Side-Chain Recognition in a Minibinder for a DUF3299 Protein

The target was a DUF3299 domain-containing protein from Oceanospirillales, and the sequence used may represent just one domain of it. Its binding site combined helices, strands and loops, including a proline-rich stretch.

Target sequence: MSPALLAATENAPAKAQETVRKVIWNDLMPPFDEKILERYERDEIPFGEMQIYMTEHGSKVVDKLNNVYAKVPGYLVPLNMNKKQMATEFLLVPTMGACIHVPPPPPNQIVYVTFPEGLKYQETAYTPYWVYGKLKTEKKTSEYSDAMYSMKADRVIEYQ

The starting design was an 85-residue minibinder that met this site with two helices.

Starting sequence: MKKKKKKLSKEEKEFRKYYRFLKVQRVFYETHGESFDSFSKEDFQILSILLQLAYFGDDETYLLILKAIKNGGGKELFEFIFKLF

Structure prediction before any mutation:
């Protein structure tokens, strides 16, 4: 439906640039119940109960972020490698060494990223990036972990 | 009511490390996330060091990191961490 796009084109053409929303890792999870966290830290909650709470919380998404054009800061853990040592699929994670040296983050703190242009796969997990694209609340399973978000990246910019 | 055991299972020890790691990460992003546009690669290396220290360190190290994050920012946090080590 071509006319449906006309409702969004009343603006001046020179100012019709897509808006990039900065999305940080805390934006990708619902708020914690702080009383539960405090009780756990005082040894007032059994380990098993706390483990269940954290697992359930880590699987929830923030629905309003679906289809938002975002930039997300993080590290890219490569999932594949072609003959030229280029990776095109990644897990975007908040910390260096996640899934390698330390356990994977919760699934709502991982973004499954495709980047067709590819990056040299070495050091992407140790280099911080801004990764740009439309964010989707979409579960993706990988050999490392599940991700509750996905993105087809159109820009990947290394931090200076 | 429940006594803290002197010996924790391997699963409980790993979960405690994971919990502390996530707590430090959440507090860091909550406190400094708005300044990430101005962060350098070095600033992110500091964050990574803090998170590794929280994961592998003892309870005292974890609490010091949380206090440092809440009281410092950016390069001041970096200098504070150097004084700890």
């Amino acid at each position: 439906m071509s006319p449906a796009l006309l409702a969004a084109t009343e603006n001046a053409p020179a100012k019709a640039q897509e808006t990039v929303r900065k999305v940080i890792w805390n934006d990708l999870m619902p708020p914690f119940d702080e009383k539960i966290l405090e009780r756990y830290e005082r040894d007032e909650i059994p380990f098993g109960e706390m483990q269940i709470y954290m697992t359930e919380h880590g699987s929830k998404v923030v629905d309003k972020l679906n289809n938002v054009y975002a930039k997300v800061p993080g590290y890219l853990v490569p999932l594949n490698m072609n003959k030229k040592q280029m990776a095109t699929e990644f897990l975007l994670v908040p910390t260096m060494g996640a899934c390698i040296h330390v356990p994977p983050p919760p699934p709502n703190q991982i973004v499954y990223v495709t980047f067709p242009e590819g990056l040299k796969y070495q050091e992407t997990a140790y280099t911080p990036y801004w990764v740009y694209g439309k964010l989707k609340t979409e579960k993706k399973t990988s050999e490392y972990s599940d991700a509750m978000y996905s993105m087809k990246a159109d820009r990947v910019i290394e931090y200076q | 009511m429940k006594k803290k055991k002197k010996k924790l299972s391997k699963e409980e020890k790993e979960f405690r490390k994971y919990y502390r790691f996530l707590k430090v990460q959440r507090v860091f992003y909550e406190t400094h996330g708005e300044s990430f546009d101005s962060f350098s690669k070095e600033d992110f290396q500091i964050l990574s060091i803090l998170l590794q220290l929280a994961y592998f360190g003892d309870d005292e190290t974890y609490l010091l990191i949380l206090k440092a994050i809440k009281n410092g920012g950016g390069k001041e946090l970096f200098e504070f961490i150097f004084k700890l080590f």

Each round tested a mutation in the binder against the baseline, the best design up to that point. All structures were computed, and every outcome was a prediction of interface quality that no experiment had checked.

Round 1. Phe36→Leu was predicted to stabilize the complex. In the binder's first helix, Phe36 had rested against the target's Pro73 and Trp130. Leucine kept these contacts and added a backbone hydrogen bond to target Tyr159. Being smaller and still nonpolar, it may have fitted this patch more comfortably than a rigid ring. The mutation entered the baseline.

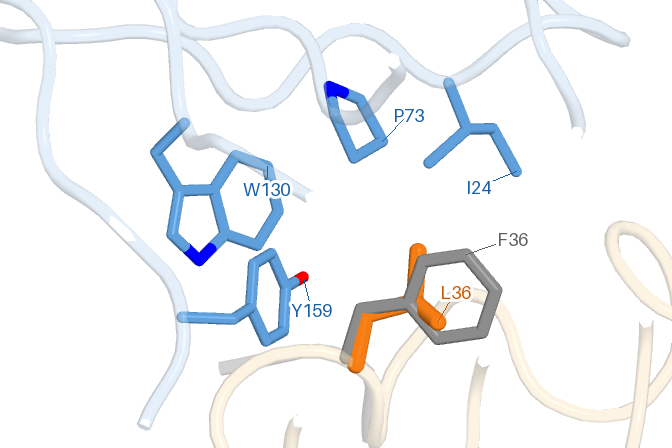
Phe36→Leu near Pro73, Trp130 and Tyr159, with the old side chain in gray, the new one in orange and target residues in blue. In every panel, a dashed line is a polar contact in that particular model; the description keeps to bonds found in a majority of the models.

Round 2. Tyr18→Phe was expected to make little difference. This first-helix tyrosine lay against target Pro103 and formed a hydrogen bond to the backbone of Pro104. Phenylalanine, which has no hydroxyl, kept only the Pro103 contact, suggesting that ring-against-proline packing mattered more than the bond. Tyr18 was retained.

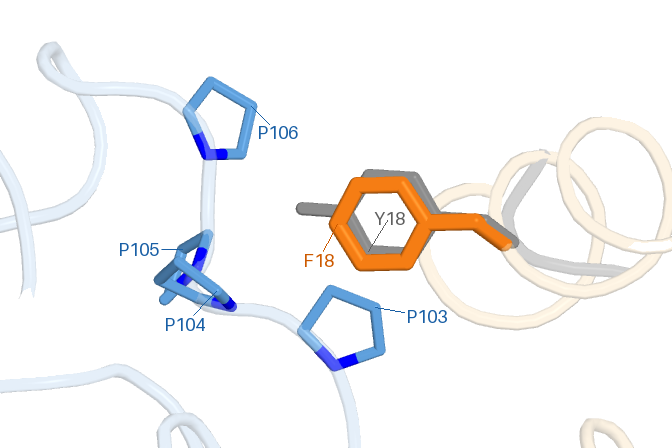
Tyr18→Phe beside the target stretch from Pro103 to Pro106.

Round 3. Phe21→Tyr left the predicted stability about the same. Either ring reached from the first helix to target Val102. Tyrosine also formed a hydrogen bond to target Thr95, and binder Leu47 came into contact with that threonine. These additions brought no clear benefit, perhaps because a hydroxyl gives up bonds to water when it enters an interface. The baseline kept Phe21.

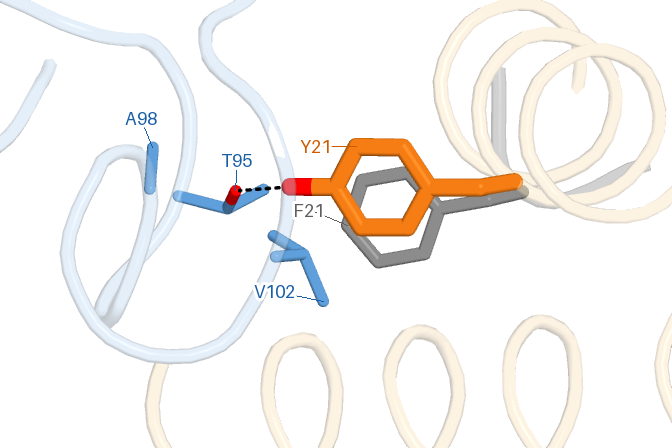
Phe21→Tyr with target Thr95, Ala98 and Val102.

Round 4. Glu34→Asp was expected neither to help nor to hurt. Both acids, near the end of the first helix, engaged target Lys22 through a backbone hydrogen bond, which plausibly depended little on side-chain length. Glu34 stayed.

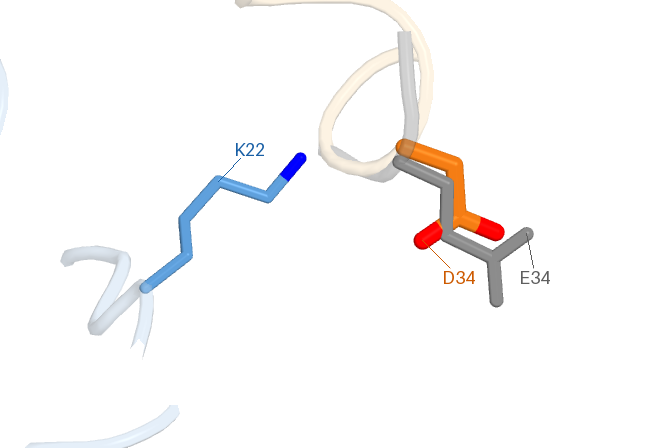
Glu34→Asp next to target Lys22.

Round 5. For Leu8→Ala, the prediction was essentially unchanged. The position lay in a binder loop, where neither residue made a lasting contact with the target, so the smaller side chain had no apparent interaction to lose. The mutation was not carried forward.

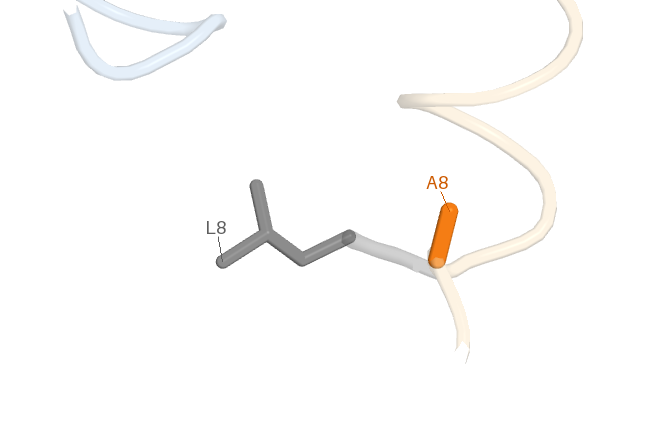
Leu8→Ala, with the old binder superimposed on the new pose and no target residue near enough to draw.

Round 6. Glu11→Asp had no appreciable predicted effect. From the first helix, glutamate touched target Phe47 and formed a hydrogen bond to Gln51. The shorter aspartate retained only the Phe47 contact, so the bond appeared dispensable. The baseline remained as it was.

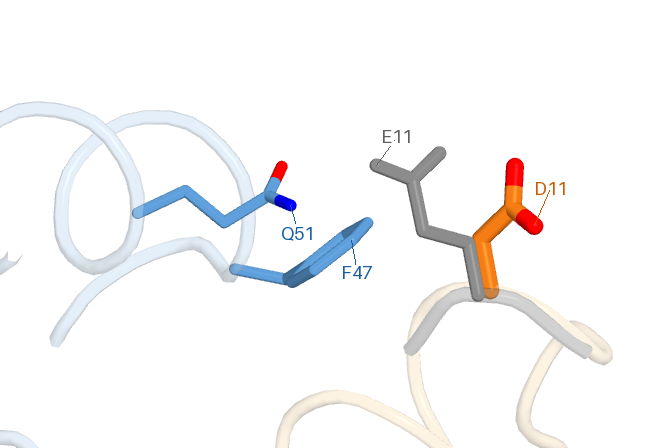
Glu11→Asp alongside target Phe47 and Gln51.

Round 7. Leu51→Ile was expected to help. Both isomers sat in the second helix against target Thr95, and the new contacts arose nearby. Binder Gln45 gained a hydrogen bond to the backbone of target Tyr126 and a contact with Pro128, while binder Ser48 settled against target Tyr75. Isoleucine branches closer to the backbone than leucine, and that shape may have seated the helix more snugly. The baseline now carried Leu36 and Ile51.

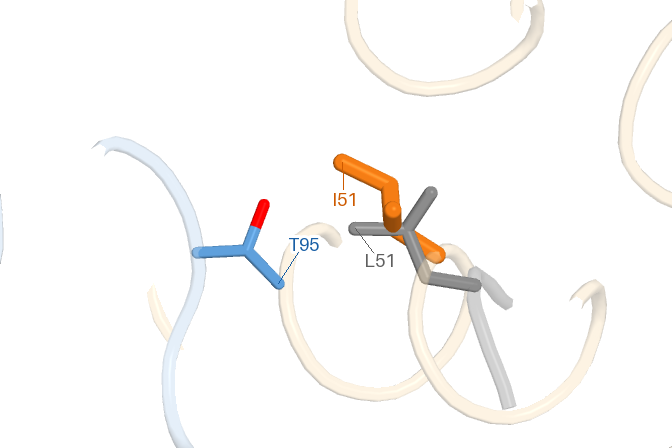
Leu51→Ile beside target Thr95.

Round 8. Glu34→Asp, tested again with Ile51 present, was once more predicted to be neutral. The backbone hydrogen bond to target Lys22 persisted with either acid, and glutamate was kept.

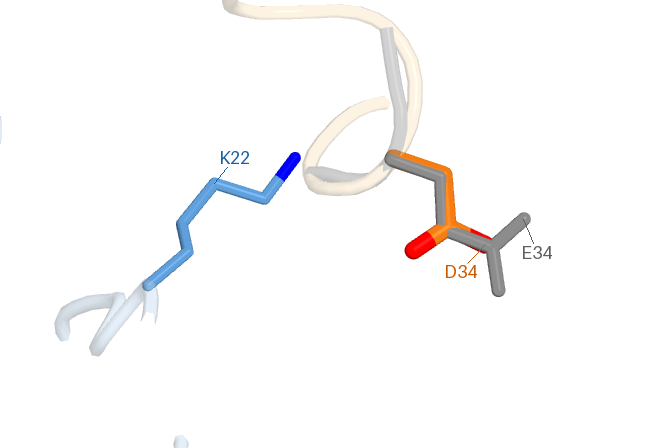
Glu34→Asp and the neighboring target Lys22.

Round 9. Asp37→Glu was predicted neither to stabilize nor to destabilize the complex. Asp37, in the first helix, formed salt bridges with target Lys22 and Lys71. The longer glutamate preserved them and added packing against Lys22 and Trp130, although binder Lys41 lost its main-chain hydrogen bond with target Gln160. Gain and loss may have canceled, or the negative charge may simply have mattered more than its reach. Asp37 remained.

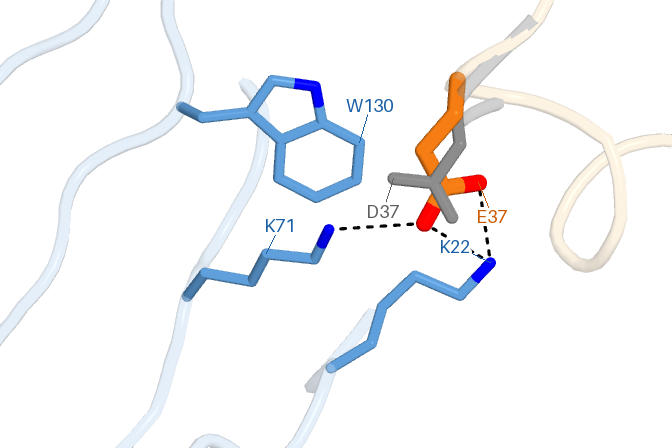
Asp37→Glu among target Lys22, Lys71 and Trp130.

Round 10. Phe21→Arg was predicted to destabilize the complex. In this baseline, the ring touched target Thr95 as well as Val102. Arginine held on to Val102, left Thr95 and formed hydrogen bonds to the backbone of Pro103 and Pro104. Binder Tyr18 lost its interactions with those same prolines and moved to Pro106. Binder Gln25 exchanged its hydrogen bond with target Thr95 for one with Gln109, and binder Glu11 gained a bond to target Gln51. The likely costs were a charge on a largely nonpolar surface and the displacement of Tyr18. The mutation was dropped.

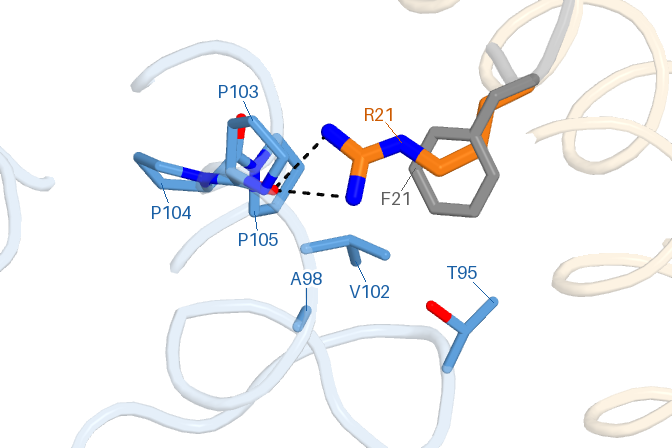
Phe21→Arg with target Thr95, Ala98 and Val102 through Pro105.

Round 11. Phe21→Tyr, retried with Ile51 present, again promised no real change in predicted stability. Tyrosine preserved the contacts with target Thr95 and Val102 and added a hydrogen bond to the Pro103 backbone, while binder Leu22 gained a contact with target Pro105. As in round 3, an extra polar interaction here seemed to add little, and Phe21 stayed.

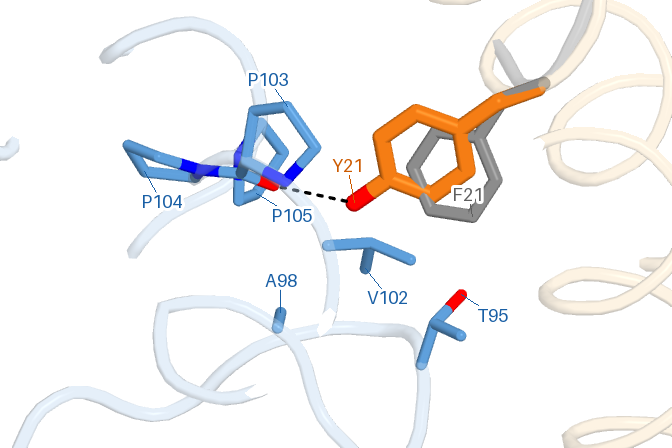
Phe21→Tyr near target Thr95, Ala98, Val102 and Pro103 through Pro105.

Round 12. Phe21→Leu was expected to perform about as well as the baseline. Leucine reached target Val102 but not Thr95, and binder Phe44 lost its backbone hydrogen bond to target Tyr75. An aromatic ring therefore appeared optional at position 21. Since leucine also gave up Thr95, that loss alone was unlikely to explain the arginine result. Phenylalanine was retained.

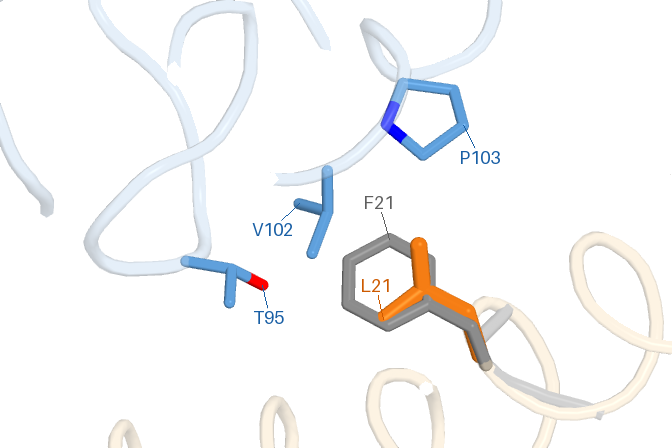
Phe21→Leu facing target Thr95, Val102 and Pro103.

Round 13. Lys41→Leu was expected to hurt. From the second helix, lysine lay along target Pro128, Glu158, Tyr159 and Gln160, with a salt bridge to Glu158 and a main-chain hydrogen bond to Gln160. Leucine merely touched Pro128 and Gln160, and the Gln45 and Ser48 contacts gained in round 7 disappeared. The main-chain bond had been lost without a net penalty in round 9, so the missing salt bridge and reduced packing were the more probable causes. The baseline kept Lys41.

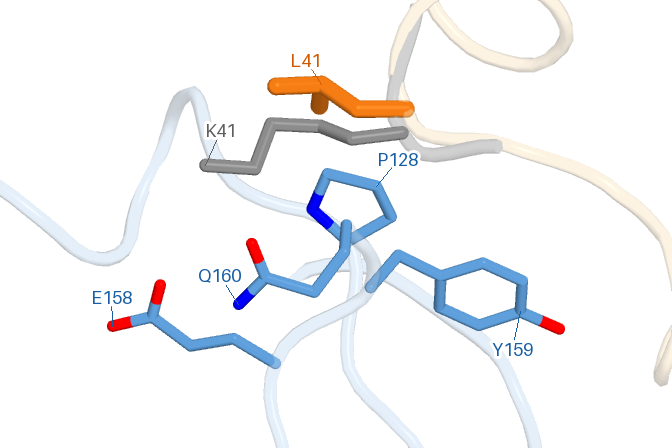
Lys41→Leu with target Pro128, Glu158, Tyr159 and Gln160.

Round 14. Leu36→Glu was predicted to destabilize the complex severely. Glutamate abandoned target Pro73, Trp130 and Tyr159 for a salt bridge with Lys71. Binder Asp37 lost its own bridges to Lys22 and Lys71, and binder Lys41 lost packing against target Glu158. A new backbone hydrogen bond between binder Ser35 and target Lys22 did not compensate. The carboxylate probably suited the nonpolar patch poorly and competed with Asp37 for Lys71. Leu36 stayed.

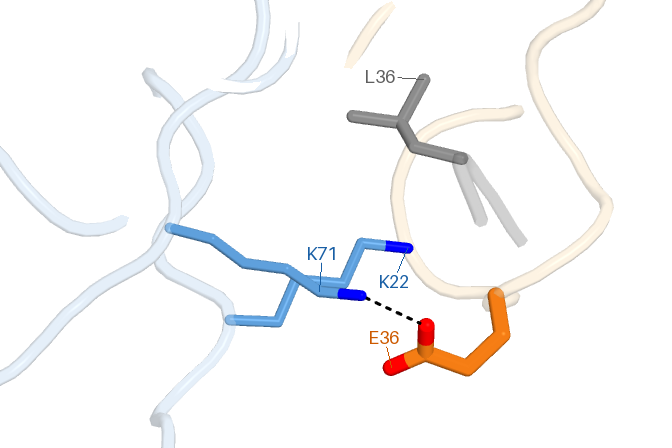
Leu36→Glu near target Lys22 and Lys71, with the old binder superimposed on the new pose.

Round 15. Leu36→Phe, a return to the original residue, was expected to hurt. Phenylalanine matched leucine's contacts with target Pro73 and Trp130 and even kept the backbone hydrogen bond to Tyr159. The contacts thus did not explain the difference, and that bond was unlikely to be the whole reason for the gain in round 1. A subtler matter of fit remained possible, and leucine was retained.

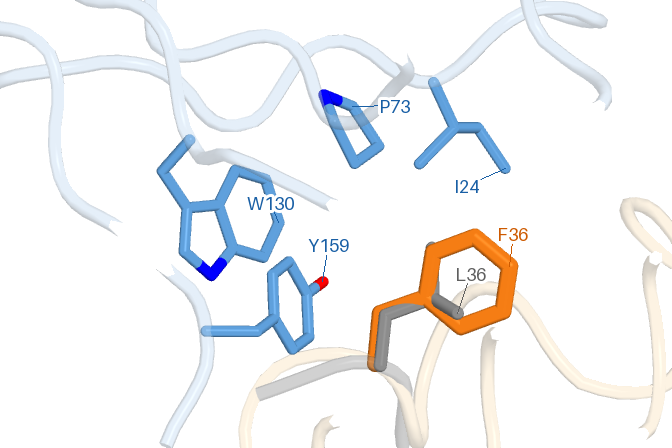
Leu36→Phe with target Ile24, Pro73, Trp130 and Tyr159.

The best design overall was the round 7 baseline, Phe36→Leu + Leu51→Ile. Its interface was modelled with confidence, and it was predicted to form a more stable complex than the starting design.

Final sequence: MKKKKKKLSKEEKEFRKYYRFLKVQRVFYETHGESLDSFSKEDFQILSILIQLAYFGDDETYLLILKAIKNGGGKELFEFIFKLF

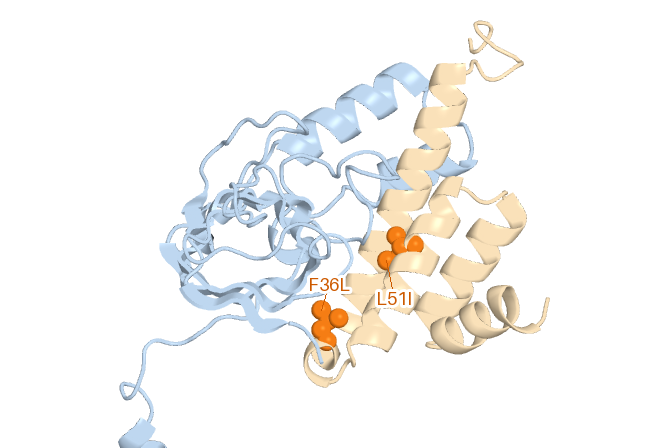
The final complex, with the target in pale blue, the binder in pale orange and the side chains that differ from the start as orange spheres.

For this target, the predictions favored well-fitted nonpolar side chains flanked by complementary charges. They preferred leucine at binder position 36, against Pro73 and Trp130, and isoleucine at 51, against Thr95. They supported lysine at 41, opposite Glu158, and accepted either acid at 37, opposite Lys22 and Lys71. Position 21 tolerated phenylalanine, tyrosine or leucine against Val102, and position 18 took either phenylalanine or tyrosine against Pro103.

Binder Phe15 and Tyr19 also made broad contact with the target's helical surface around Tyr40, Met50 and Met54, as did Tyr29 around Trp25 and Pro94, and Phe44 around Tyr75 and Pro128. These positions were never varied, so their requirements remained untested.

The predictions argued against arginine at 21, leucine at 41, phenylalanine at 36 and, most strongly, glutamate at 36. A new hydrogen bond or salt bridge was no assurance of a predicted gain, especially when it displaced a neighbor's interactions.